User: The target is Immunity protein 30 from Dysgonomonas macrotermitis.

Target sequence: MTIEELINEYKQMTYVCSLIDYADMETVEQNNQAVNRMYEIIELIRNRKEKDEILEFSKLLDIEENRTDIWVAVQILEMLEVDNDTEEKALRIIKKDAETSTGMKYWLEDYSRKKDL

Starting antibody Fv, with VH and VL each numbered sequentially: VH: DVQLQESGPSLVKPSQTLSLTCSVTGDSMTSVIWSWIRKFPGNRLEYMGYVKASIFLFYNPSLKSRISITRDTSKNQYYLDLNSVTTEDTATYYCANYLMNYWGQGTLVTVSA VL: DIVLTQSPATLSVTPGNSVSLSCRASQSVSKRLHWYQQKSHESPRLLIKAASTLASGIPSRFSGSGSGTDFTLSINSVETEDFGMYFCQQISGENITFGGGTKLEIK

Expert: All structures and changes in binding described here are computed predictions rather than measurements.

User: What does L99Y do in CDR-H3 of the VH?

Expert: It is predicted to be harmful. Neither the leucine nor the tyrosine version settles into a reliable pose, so contacts cannot explain why. The starting design remains the template for further replacements.

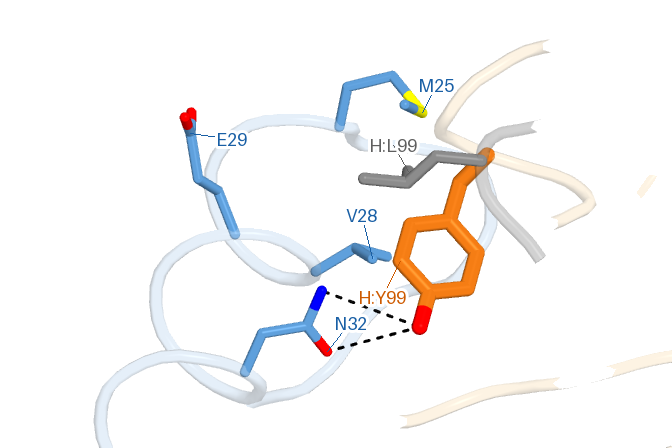
VH L99Y near target Met25, Val28, Glu29 and Asn32, with the old side chain gray, the new one orange and target residues blue. Only one of the repeated predictions is pictured each time, with dashes for its possible hydrogen bonds; some don't hold up in repeat predictions, and the text doesn't count them.

User: How about VL S92R, in CDR-L3?

Expert: Predicted affinity barely moves. The long, positive side chain leaves the docking as uncertain as it is with serine, and the template stands.

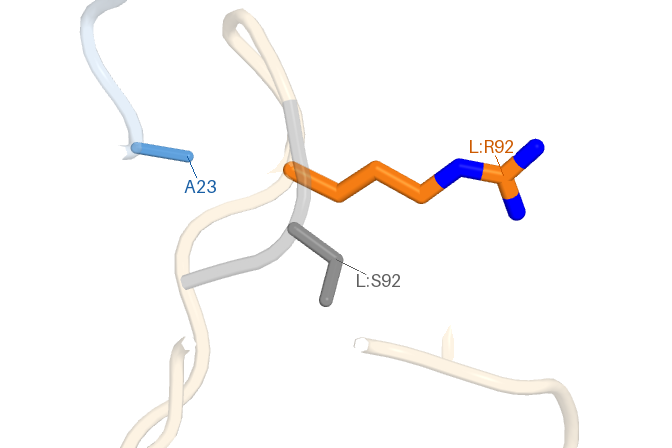
VL S92R beside target Ala23.

User: And VL H34Y, in CDR-L1?

Expert: This replacement is predicted to be harmless. The tyrosine rests against target Met25, whereas the histidine version has no dependable placement, but that contact brings no clear gain. VL His34 stays.

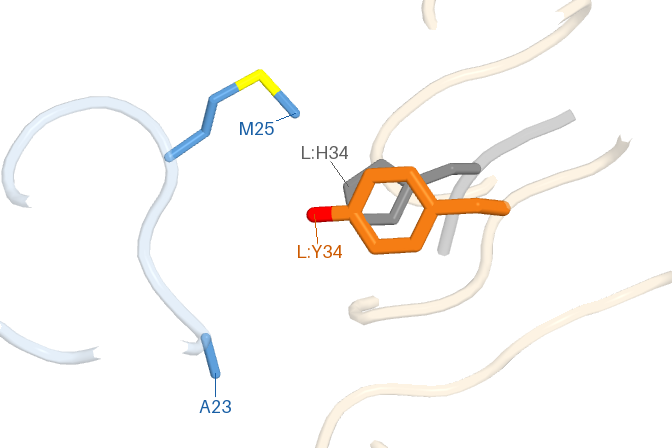
VL H34Y with target Ala23 and Met25.

User: What if VH K52Y, in CDR-H2, is combined with VL R32K and VL S92T?

Expert: The mutant is expected to bind about as well as the template. Its position on the target is still unresolved, and the individual effects cannot be separated. None of the three is kept.

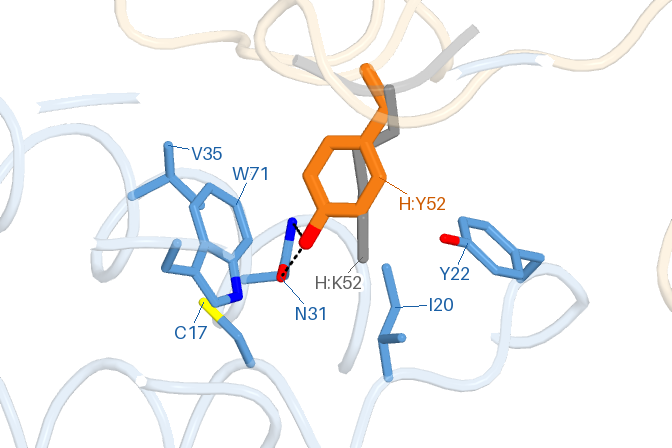
VH K52Y amid target Ile20, Tyr22, Asn31, Val35 and Trp71.

User: What happens with VH I33L, in CDR-H1?

Expert: Predicted affinity falls. Leucine only shifts the branch point of the side chain, and without a trustworthy pose for either version the cause is unclear. VH Ile33 is retained.

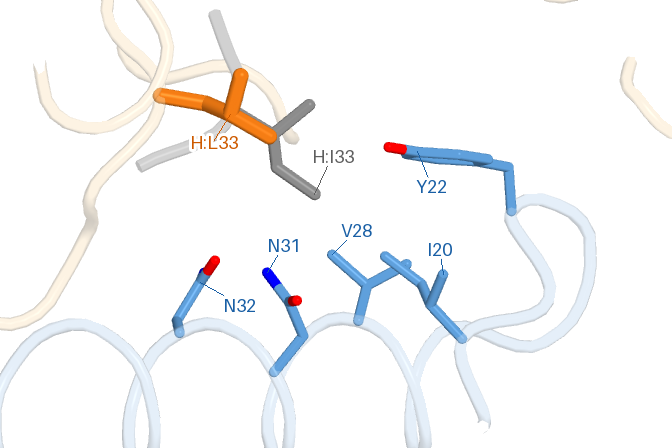
VH I33L near target Tyr22, Val28 and Asn31.

User: What about VH K52N?

Expert: This mutant is expected to be a far stronger binder. The previously uncertain complex takes on a defined pose, with VH Asn52 hydrogen-bonding to target Tyr22. A short, neutral polar side chain probably fits where lysine is too long, as may be the tyrosine in the earlier triple mutant. This becomes the template.

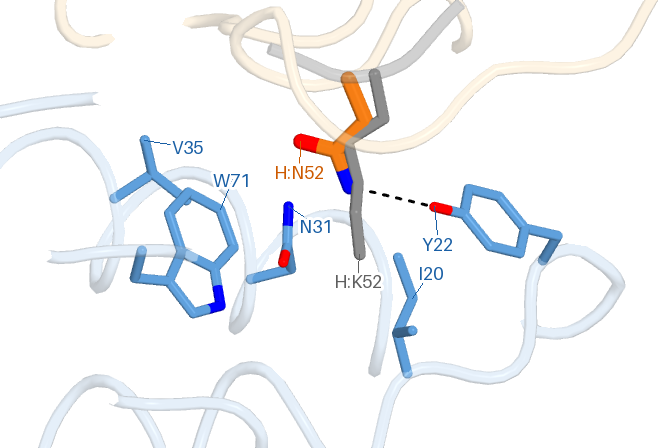
VH K52N among target Ile20, Tyr22, Asn31 and Trp71.

User: How do VH T30R and VH S31E, in CDR-H1, fare together with VL I91M, in CDR-L3?

Expert: Together they are predicted to be helpful. VH Thr30 only grazes target Asn32 and Asn36, while Arg30 makes a backbone hydrogen bond to Asn36. VH Glu31 brushes both asparagines, where serine brushes just Asn32. VL Met91 packs against target Met25, replacing isoleucine's faint contact with target Tyr22, Ala23 and Met25. No single replacement can be credited, and all three enter the template.

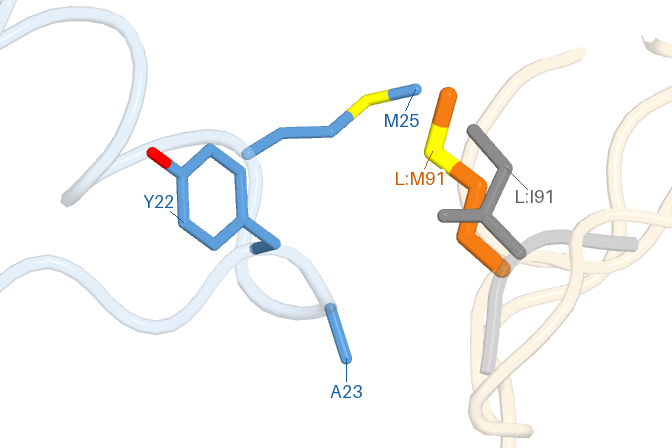
VL I91M with target Tyr22, Ala23 and Met25.

User: What does VH L57T do in CDR-H2?

Expert: Predicted affinity rises. Leucine lies against target Thr102 and Gly103; threonine still touches Gly103 and hydrogen-bonds to its backbone. Glycine leaves the main chain accessible, which plausibly suits a small polar partner. VH Tyr59 now packs against target Thr102, although VH Met29 loses its backbone bond to target Asn36 and VL Met91 leaves target Met25. The threonine is carried forward.

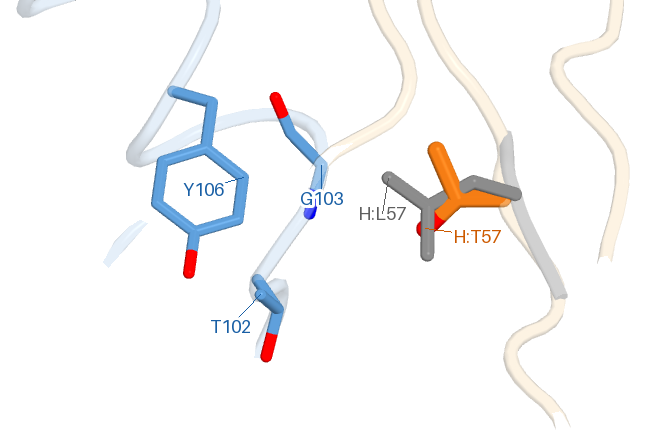
VH L57T beside target Thr102, Gly103 and Tyr106.

User: And VL R32K on its own, in CDR-L1?

Expert: It is predicted to be harmless. Both side chains lie against target Ala23, but lysine lacks arginine's hydrogen bond to that residue's backbone. The bond seems dispensable, though the template keeps arginine.

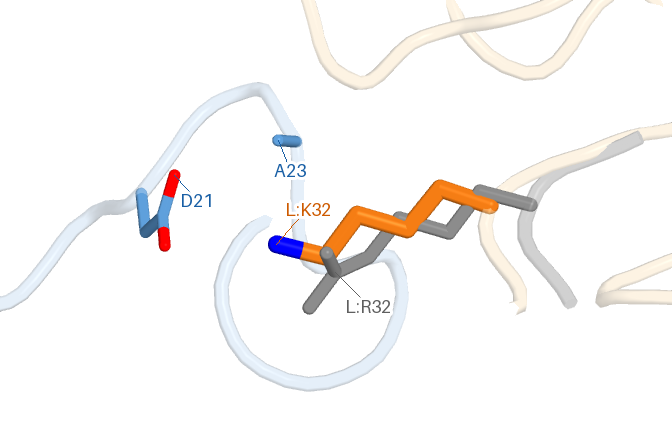
VL R32K near target Asp21 and Ala23.

User: How does VH L99M compare?

Expert: Predicted affinity holds steady. Methionine covers the same target residues as leucine, Met25, Val28 and Glu29, suggesting that either medium-sized nonpolar chain suits this helical patch. The contacts of VH Met29 with target Asn36 and VL Met91 with target Met25 return without evident benefit. Leucine stays.

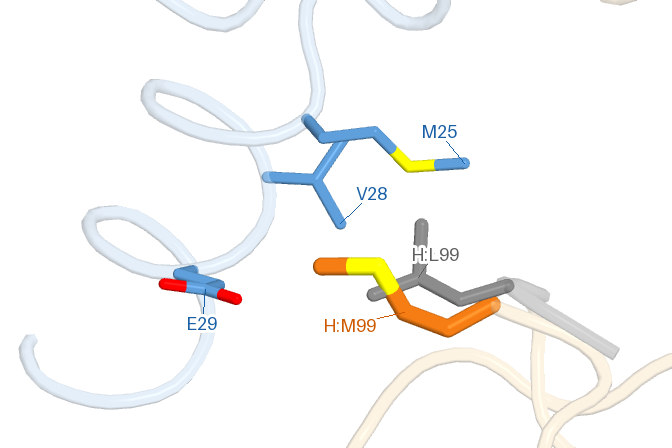
VH L99M against target Met25, Val28 and Glu29.

User: What about VH Y98N, also in CDR-H3?

Expert: The mutant is expected to be a much weaker binder. Tyrosine hydrogen-bonds to the backbone of target Tyr22 and packs against Tyr22 and Val28; asparagine hardly reaches them and is probably too short. VH Tyr59 also loses target Tyr106. Shifts elsewhere, including VL Arg32 trading its bond to target Ala23 for a salt bridge with target Asp21, do not compensate. The template is unchanged.

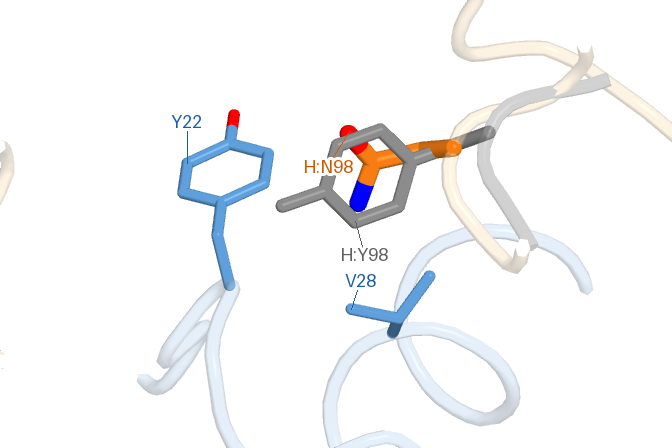
VH Y98N with target Tyr22 and Val28.

User: What follows from VH R30S?

Expert: The replacement is predicted to be harmless. Serine preserves the backbone hydrogen bond to target Asn36, and VH Met29 regains its own. Arginine's length and charge therefore appear unnecessary here, but it remains in the template.

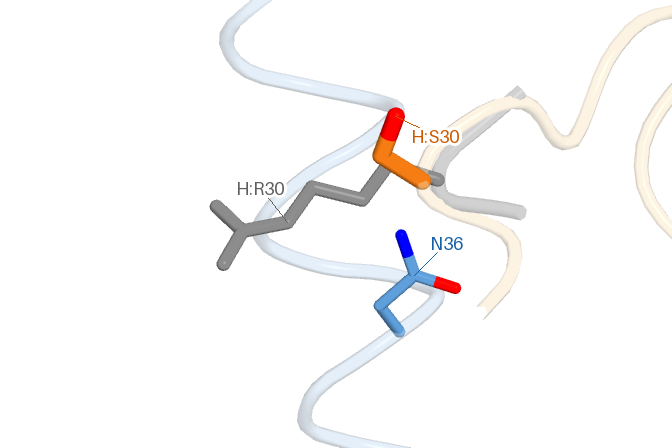
VH R30S beside target Asn36.

User: And VH Y50T, in CDR-H2?

Expert: Predicted affinity falls sharply. The tyrosine packs against target Tyr22, whereas threonine makes no lasting contact with the target, and VH Tyr59 again parts from target Tyr106. The ring likely supplies surface that a small side chain cannot, so VH Tyr50 stays.

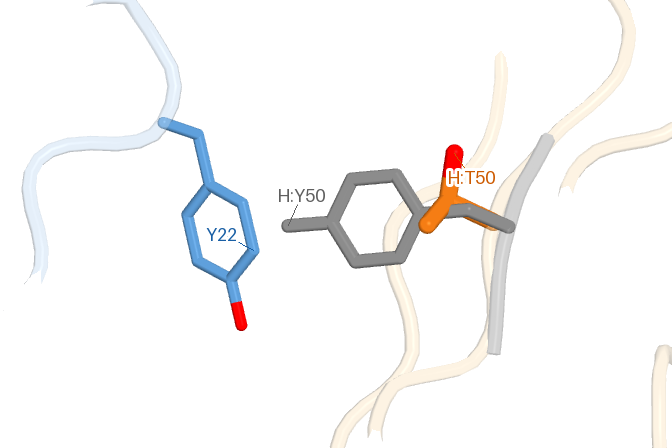
VH Y50T near target Tyr22.

User: What does VH F56L do in the same loop?

Expert: It is predicted to be very harmful. Phenylalanine packs against target Arg67 and Trp71, while leucine merely skims target Tyr22 and Arg67. A flat aromatic face probably suits the arginine and tryptophan better than a branched chain. VH Ser54 loses its hydrogen bond to target Glu78, and VH Tyr59 its contact with target Tyr106. Although VL Lys49 gains target Met25, the mutant is set aside.

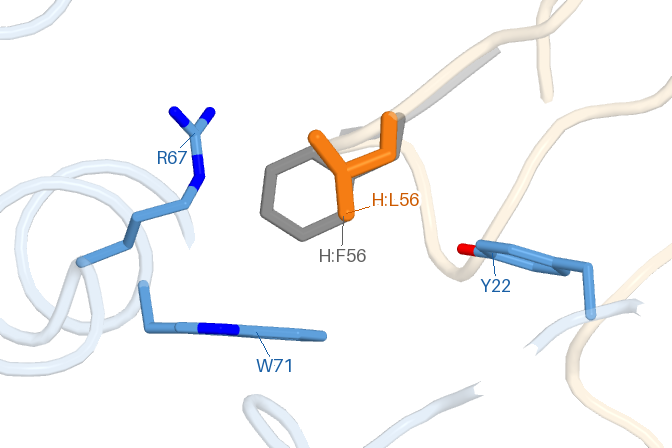
VH F56L with target Tyr22, Arg67 and Trp71.

User: How about VH Y98R?

Expert: This mutant is expected to be a stronger binder. Like tyrosine, arginine bonds to the backbone of target Tyr22 and packs against Tyr22 and Val28. Given the asparagine result, reach and a hydrogen-bond donor seem to matter more than a ring.

The gain may arise elsewhere: VH Asn52 adds a hydrogen bond to target Asn31, and in the framework VH Arg71 packs against target Tyr39 and VH Thr73 bonds to target Glu78. VL Arg32 loses its bond to target Ala23. This is the new template.

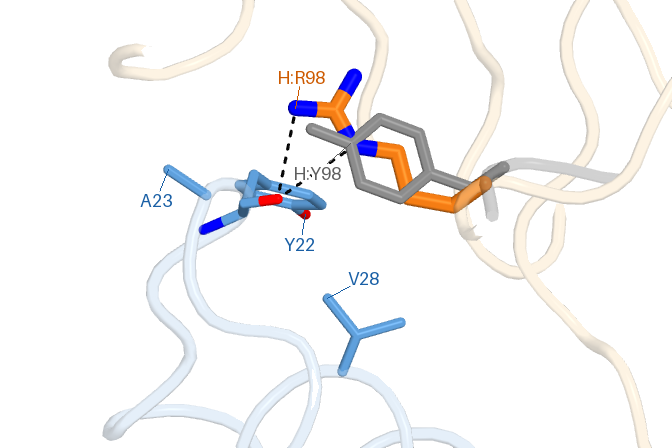
VH Y98R with target Tyr22, Ala23 and Val28.

User: And VH V32L, in CDR-H1?

Expert: Predicted affinity falls. The backbone hydrogen bond to target Asn32 survives, but packing shifts from target Asn32 and Val35 to Val35 and Tyr39, and VH Tyr59 loses target Tyr106. The longer leucine may sit less snugly against this helix. Valine stays.

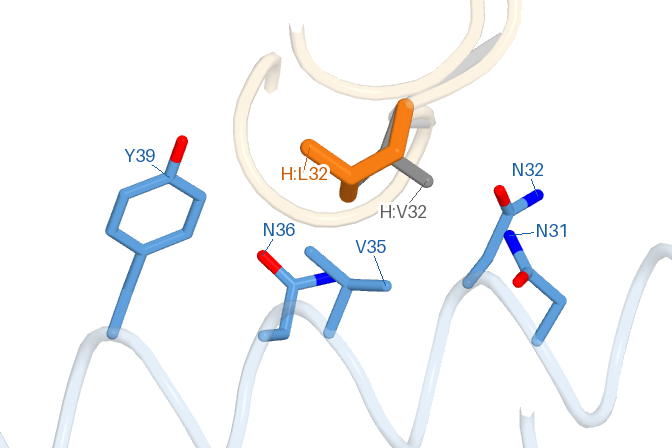
VH V32L beside target Asn32, Val35 and Tyr39.

User: Which design comes out best overall?

Expert: The one carrying VH T30R, S31E, K52N, L57T and Y98R with VL I91M. It is expected to be a far stronger binder than the start, and its interface is modelled with confidence.

Its sequence is: VH: DVQLQESGPSLVKPSQTLSLTCSVTGDSMREVIWSWIRKFPGNRLEYMGYVNASIFTFYNPSLKSRISITRDTSKNQYYLDLNSVTTEDTATYYCANRLMNYWGQGTLVTVSA VL: DIVLTQSPATLSVTPGNSVSLSCRASQSVSKRLHWYQQKSHESPRLLIKAASTLASGIPSRFSGSGSGTDFTLSINSVETEDFGMYFCQQMSGENITFGGGTKLEIK

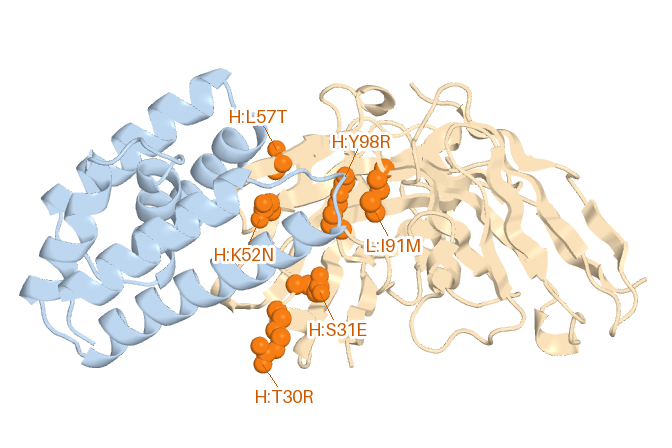
The final complex, with the target pale blue, the binder pale orange and side chains that differ from the start as orange spheres.

User: What does this target want from a binder?

Expert: The predictions favor surrounding target Tyr22. That means a short polar asparagine at VH 52, an aromatic ring at VH 50, isoleucine at VH 33, and a long hydrogen-bond donor at VH 98, preferably arginine.

Nearby, they favor phenylalanine at VH 56 against target Arg67 and Trp71, threonine at VH 57 for the backbone of target Gly103, compact valine at VH 32 against target Asn32 and Val35, and leucine or methionine at VH 99 over target Met25 and Val28. VH 30 and VL 32 appear more tolerant.

They disfavor lysine at VH 52, shortening VH 50 or 98, and leucine at VH 32 or 56. Leucine at VH 33 and tyrosine at VH 99 also look unfavorable, though those comparisons lack a reliable pose.